A binder for integration host factor must reconcile two kinds of chemistry. The helices and strands of this DNA-bending protein present nonpolar side chains that favor burial, while nearby arginines and exposed backbone groups need polar partners or water.

The target sequence: MNKSELASAVAEKAGVSASSAAEVITALQEVLSTQVAKGEKVTVPGFFSLERVERAERKGRNPQTGAEMTIPGGYAAKLSAGSALKAAAKG

The starting design, a 69-residue minibinder: MSEEDFMLFAMAQSAYVVLPMNPYAEDLREQRDDWNIIFKVLEGSDNPILREMGKDLRRRFERKLKEAQ

Here is the predicted structure of the unmutated complex.
Amino acid sequence: MNKSELASAVAEKAGVSASSAAEVITALQEVLSTQVAKGEKVTVPGFFSLERVERAERKGRNPQTGAEMTIPGGYAAKLSAGSALKAAAKG
Amino acid sequence: MSEEDFMLFAMAQSAYVVLPMNPYAEDLREQRDDWNIIFKVLEGSDNPILREMGKDLRRRFERKLKEAQ
Repeated sequence: MNKSELASAVAEKAGVSASSAAEVITALQEVLSTQVAKGEKVTVPGFFSLERVERAERKGRNPQTGAEMTIPGGYAAKLSAGSALKAAAKG
Repeated sequence: MSEEDFMLFAMAQSAYVVLPMNPYAEDLREQRDDWNIIFKVLEGSDNPILREMGKDLRRRFERKLKEAQ
């Protein structure tokens, strides 16, 4: 499902125009991206959290050649499942 | 849209945002159990939009894991 298809489906369920649904989806993604980029943790209690994590430079292997390579350090994003979500998944 | 559906929708959008931000295969492998929980919950939803997002996110995660170092 692409973004346009998602926006149309959400619009139908919410009783809004497809363009309004698309704007909300875009805004949500931008807010999340901005918060993570700032190093702010985004938490939805019980469901999930997002946070920026920092990784140190390290050594690894190129999987295509087998040669040693340096894996650059930097920032990454981490998504974690919350306790209520984990309980729901167990069923 | 119910509050639960909205929270699951927000979770799915968060996953779409976060996945391309992690280039490290080791991190993705470590996080695999948490991601599978998210996929399972979405795929089990009564809401067909949430189910389709869960299936799509699972495909994207597995593809990303193959491409990451």

The binder's first helix lies along the nonpolar surface, its second runs from the target's arginines to the target's last helix, and its third meets the target's first helix. All structures and binding effects here come from computation, not measurement, and may be mistaken. Each candidate modifies the working design, the best found so far.

The first candidate, M7R/Y24P/W35F, is predicted to diminish binding greatly. In the starting design, M7 lies against target V44 and F47, W35 meets target L79, and loop residue Y24 rests on target R55, I71 and A76 while hydrogen-bonding to nearby backbone. Proline lacks tyrosine's reach and hydroxyl, a plausible cost, but the candidate cannot be placed reliably and no change is isolated.

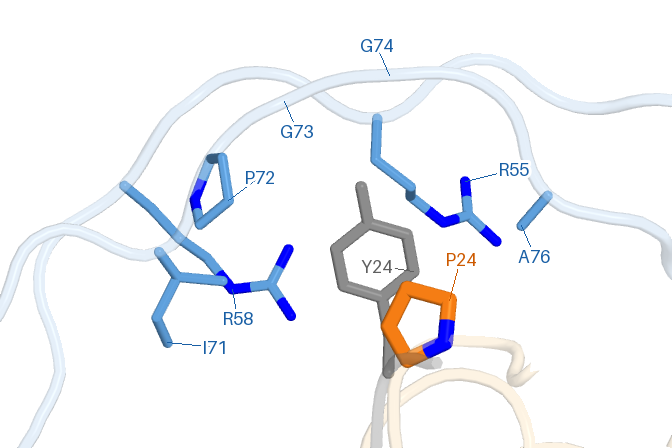
Y24P overlaid on the earlier pose near target R55, I71 and P72, with the old side chain gray, the new orange and target residues blue. The close-ups each come from a single predicted structure, whose polar contacts are dashed; the text counts only contacts that most of the models share.

With A10H/V17L/I37Q, computed binding goes down. Beforehand, first-helix A10 grazes target L28, L32 and F48, V17 fits against target Q29, L32 and S33, and second-helix I37 lies along the target's last helix. Larger side chains may crowd the first helix's seat, although the new arrangement is uncertain.

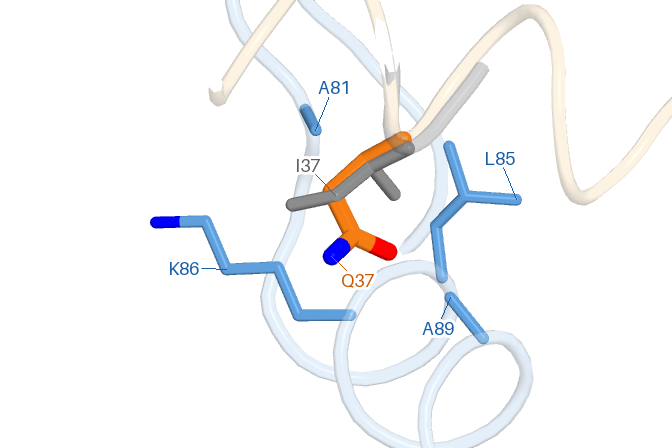
I37Q overlaid on the earlier pose beside target A81, L85, K86 and A89.

E26D/Q69F leaves predicted binding about the same. On the second helix, the shorter aspartate preserves the salt bridge to target R58. At the binder's tail, phenylalanine keeps glutamine's contact with target M69 and adds target I71 and P72, but first-helix contacts lost elsewhere may offset this. The starting design stays.

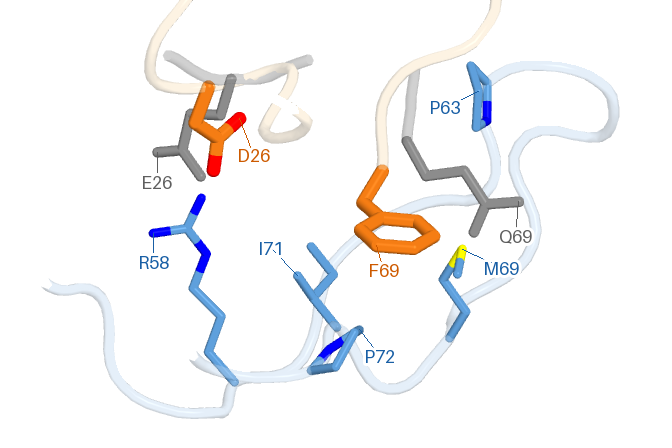
E26D and Q69F with target R58, M69, I71 and P72.

F9P/E52L is far inferior by the score and yields no dependable placement. F9 ordinarily sits among target L6, V10, I25 and L28, while third-helix E52 touches target M1. Proline removes an aromatic ring from this nonpolar cluster and may distort the first helix, making it the likelier cause.

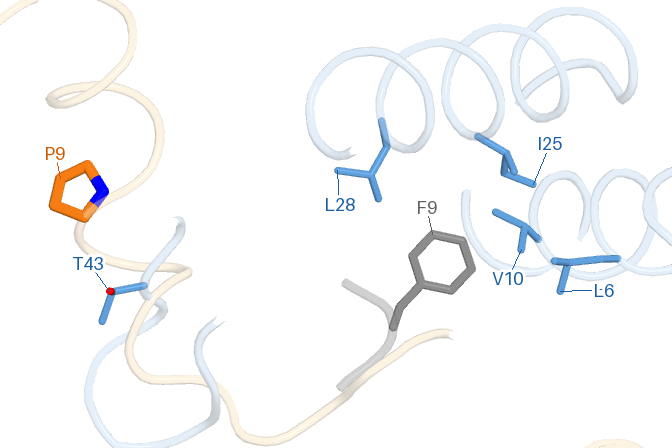
F9P superimposed on the earlier pose among target L6, V10, I25 and L28.

Computed binding falls with Q13R/N22R. Both original amides form hydrogen bonds, first-helix Q13 to target Q29 and loop residue N22 to the backbone of target A77. Long, charged arginines may fail to reproduce that geometry, though no trustworthy structure is available to show it.

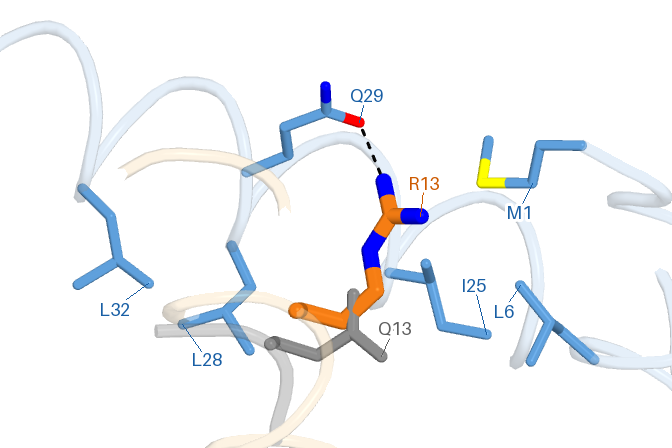
Q13R near target L28, Q29 and L32.

W35F/I38F is predicted to boost binding greatly and becomes the working design. Both changes lie on the second helix. F35 retains tryptophan's contact with target L79, while F38 extends from that same leucine to target S80, A81 and L85. The broad ring probably covers this strand-to-helix junction better than isoleucine does, although the paired changes share the result.

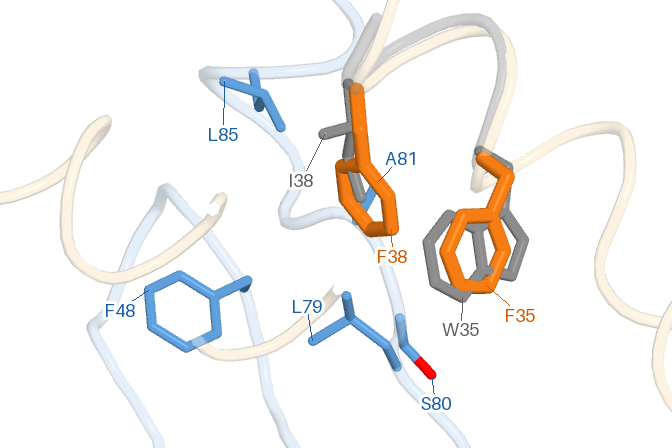
W35F and I38F with target L79, S80, A81 and L85.

M53V/D56E makes little difference to the score and is not kept. On the third helix, valine only brushes target L6, where methionine packed, and either acid at position 56 barely reaches target M1. Close packing at position 53 therefore seems dispensable.

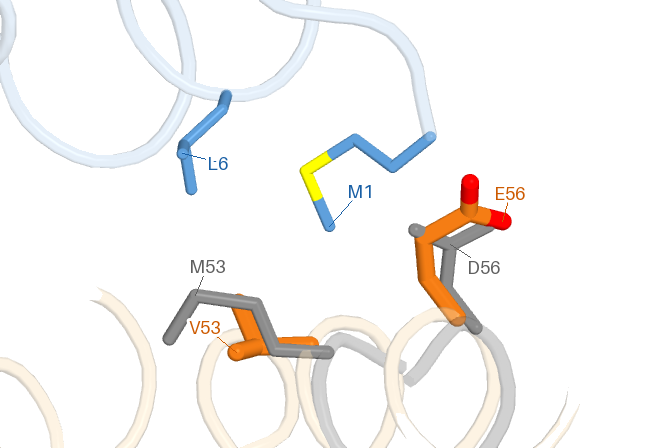
M53V and D56E beside target M1 and L6.

With M7K/A10I, computed binding goes up, and both changes carry forward. Their partners stay the same: target V44 and F47 for position 7, target F48 for position 10. Lysine's hydrocarbon stem may substitute for methionine while isoleucine fills more space, but the contacts alone do not explain the gain.

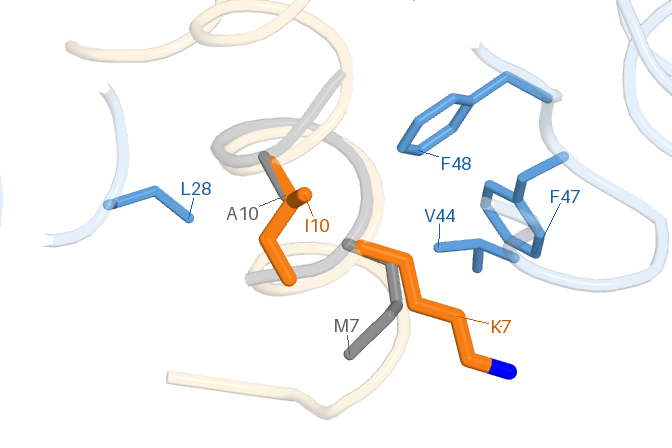
M7K and A10I with target V44, F47 and F48.

Q13N/F38I/L65F is inferior by the score. Asparagine keeps the hydrogen bond to target Q29, and third-helix position 65 has no lasting target contact in either form. Position 38, however, retreats to target L79 alone, suggesting that the ring's wider coverage matters.

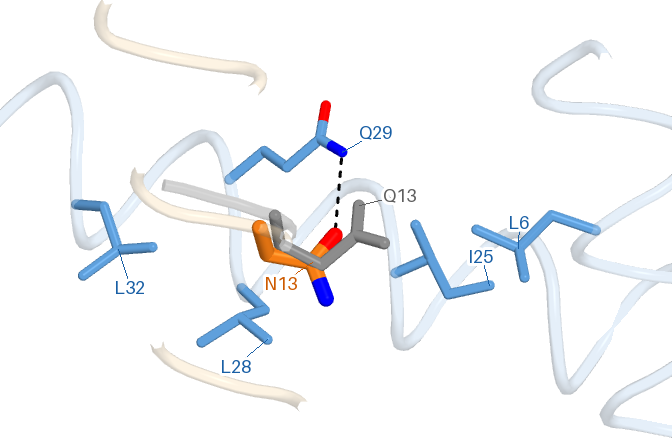
Q13N beside target L28 and Q29.

For I10Y/E30Y, predicted binding drops sharply, and the complex is poorly defined. Tyrosine may be too bulky where I10 meets target F48. On the second helix, it also removes the charge with which E30 pairs with target R55 and R58. Either effect could account for the decline.

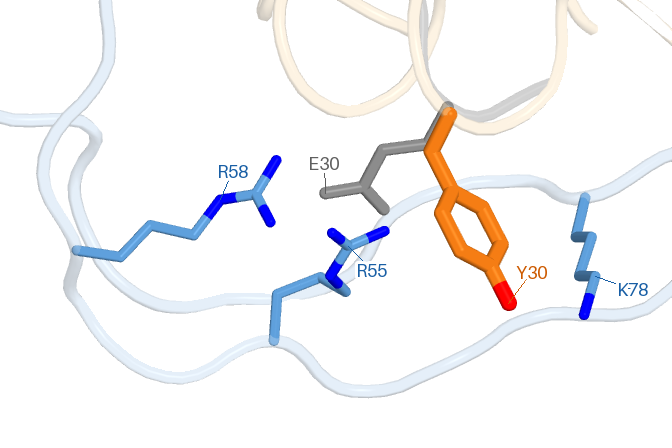
E30Y overlaid on the earlier pose near target R55, R58 and K78.

E26G/K66R scores about level with the working design, which stays. Glycine gives up E26's contact with target I71, and third-helix position 66 makes no persistent contact before or after. Binder E30 also loses its bridge to target R58, so that particular pairing appears expendable.

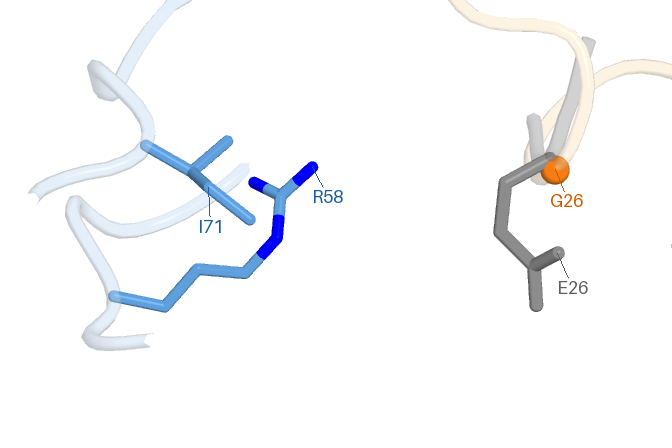
E26G with target R58 and I71.

R29D/E52V is predicted to diminish binding severely, leaving no convincing bound arrangement. The old contacts offer little explanation, since second-helix R29 has no steady target partner and E52 only skims target M1. Altered charge or weaker helix formation within the binder is a possibility.

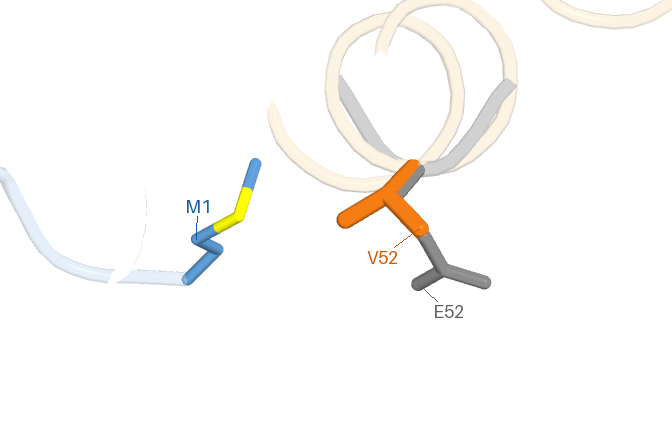
E52V superimposed on the earlier pose beside target M1.

Computed binding goes far down with I10N/V17L/E52F. Asparagine puts a polar amide where isoleucine met target F48, leucine reshapes the contact with target Q29, L32 and S33, and phenylalanine adds bulk near target M1. A poorer fit along the first helix is plausible, but the new contacts cannot be established.

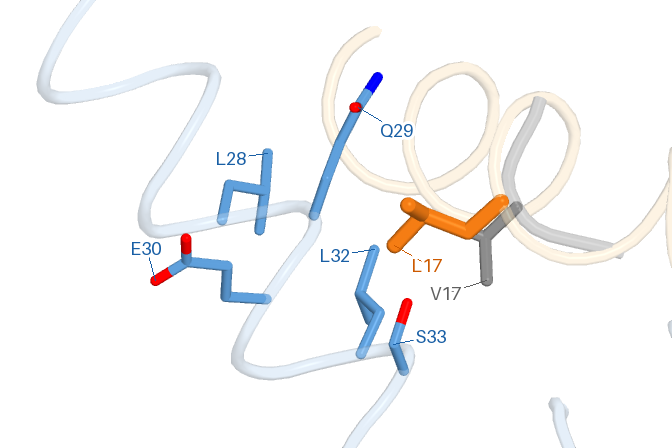
V17L overlaid on the earlier pose against target Q29, L32 and S33.

V17I/F38I/I49F proves much inferior by the score. I17 loses valine's contact with target S33, and I38 again reaches only target L79. On the third helix, F49 keeps target A9 but trades target V10 and K13 for M1. Losing the ring at position 38 probably contributes, perhaps compounded by the other shifts.

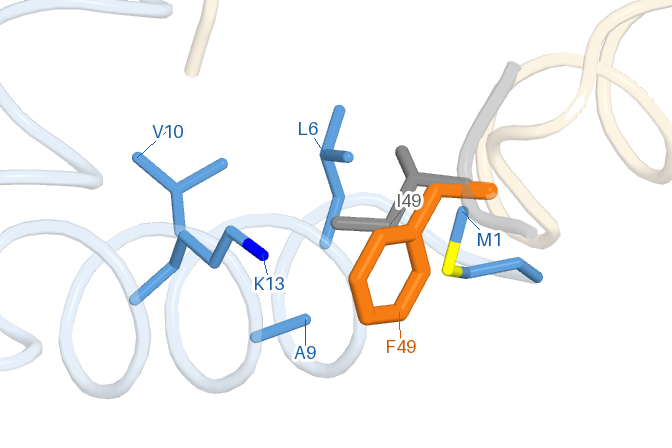
I49F among target M1, A9, V10 and K13.

K40T/L65H/K66R greatly lowers predicted binding and gives no reliable placement. Of the original residues, only second-helix K40 steadily engages the target, lying against its A89 and hydrogen-bonding to that backbone. Threonine may be too short to do likewise, though effects on the binder's third helix cannot be excluded.

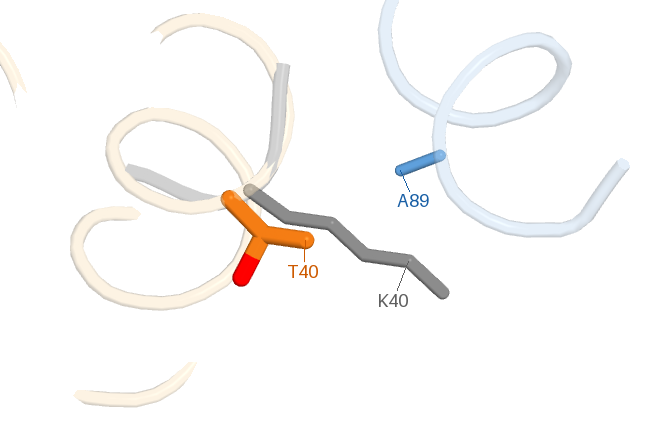
K40T superimposed on the earlier pose next to target A89.

E4R/I37T/A68P is superior by the score and becomes the working design. First-helix R4 lies against target F47, as glutamate did. T37 keeps target A81, L85 and K86 but releases A89. In the tail, P68 rests on target Q64, where alanine only grazed target P63. Arginine may suit the aromatic neighbor and proline may steady the tail, but their contributions cannot be separated.

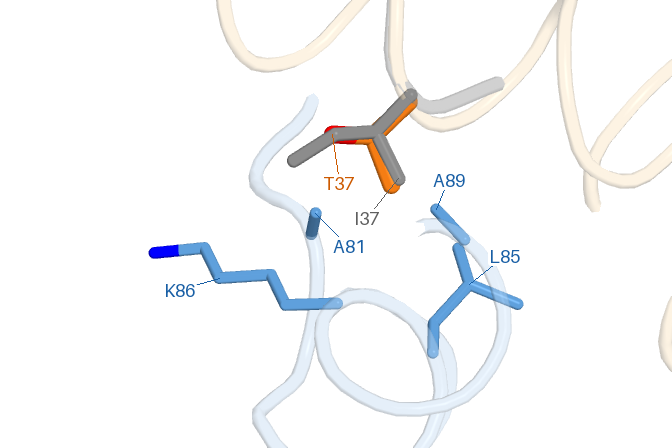
I37T with target A81, L85, K86 and A89.

With V18D/D27M, computed binding falls steeply, and the binder's position becomes uncertain. First-helix V18 had covered target A77, while second-helix D27 paired with target R55 and R58. The changes probably create opposite mismatches, burying a charge at a nonpolar contact and removing one beside the arginines.

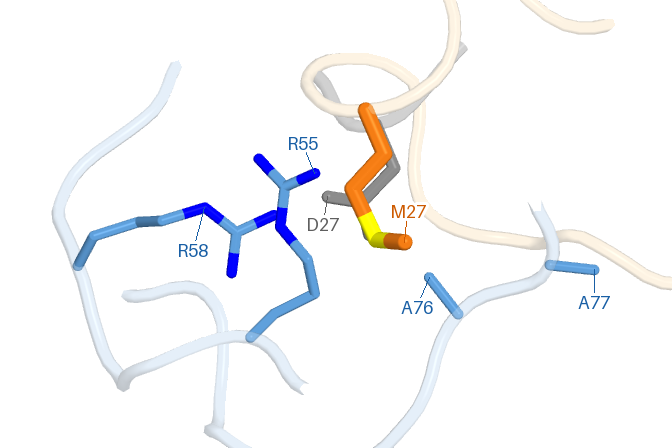
D27M overlaid on the earlier pose near target R55, R58 and A76.

The best design overall carries E4R/M7K/A10I/W35F/I37T/I38F/A68P and is predicted to bind far better than the start.

Its sequence: MSERDFKLFIMAQSAYVVLPMNPYAEDLREQRDDFNTFFKVLEGSDNPILREMGKDLRRRFERKLKEPQ

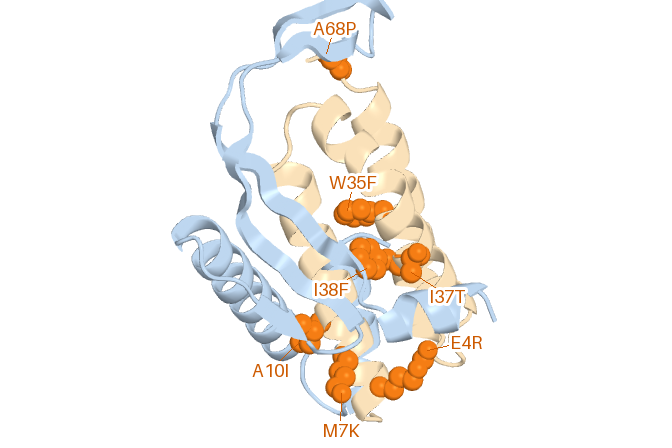
The final complex, with the target pale blue, the binder pale orange and side chains that differ from the start as orange spheres.

For this target, the predictions favor a closely fitted nonpolar core. On the binder's first helix, that means F9 against target I25 and L28, I10 and M11 against target F48, compact valines at 17 and 18, and long side chains at 4 and 7 over target F47. On the second, it means F35 on target L79 and especially F38, reaching across to target L85.

Around that core, they favor amides at 13 and 22 for hydrogen bonds, Y24 beside target I71, acids at 27 and 30 facing the target's arginines, and lysine at 40 reaching target A89. Binder positions 26, 53, 56 and 69 appear more tolerant. Because the changes come in groups, the cautions remain inferences: avoid proline at 9 or 24, aromatic or polar residues at 10, extra bulk at 17, charge at 18, and loss of the acids at 27 and 30 or the ring at 38.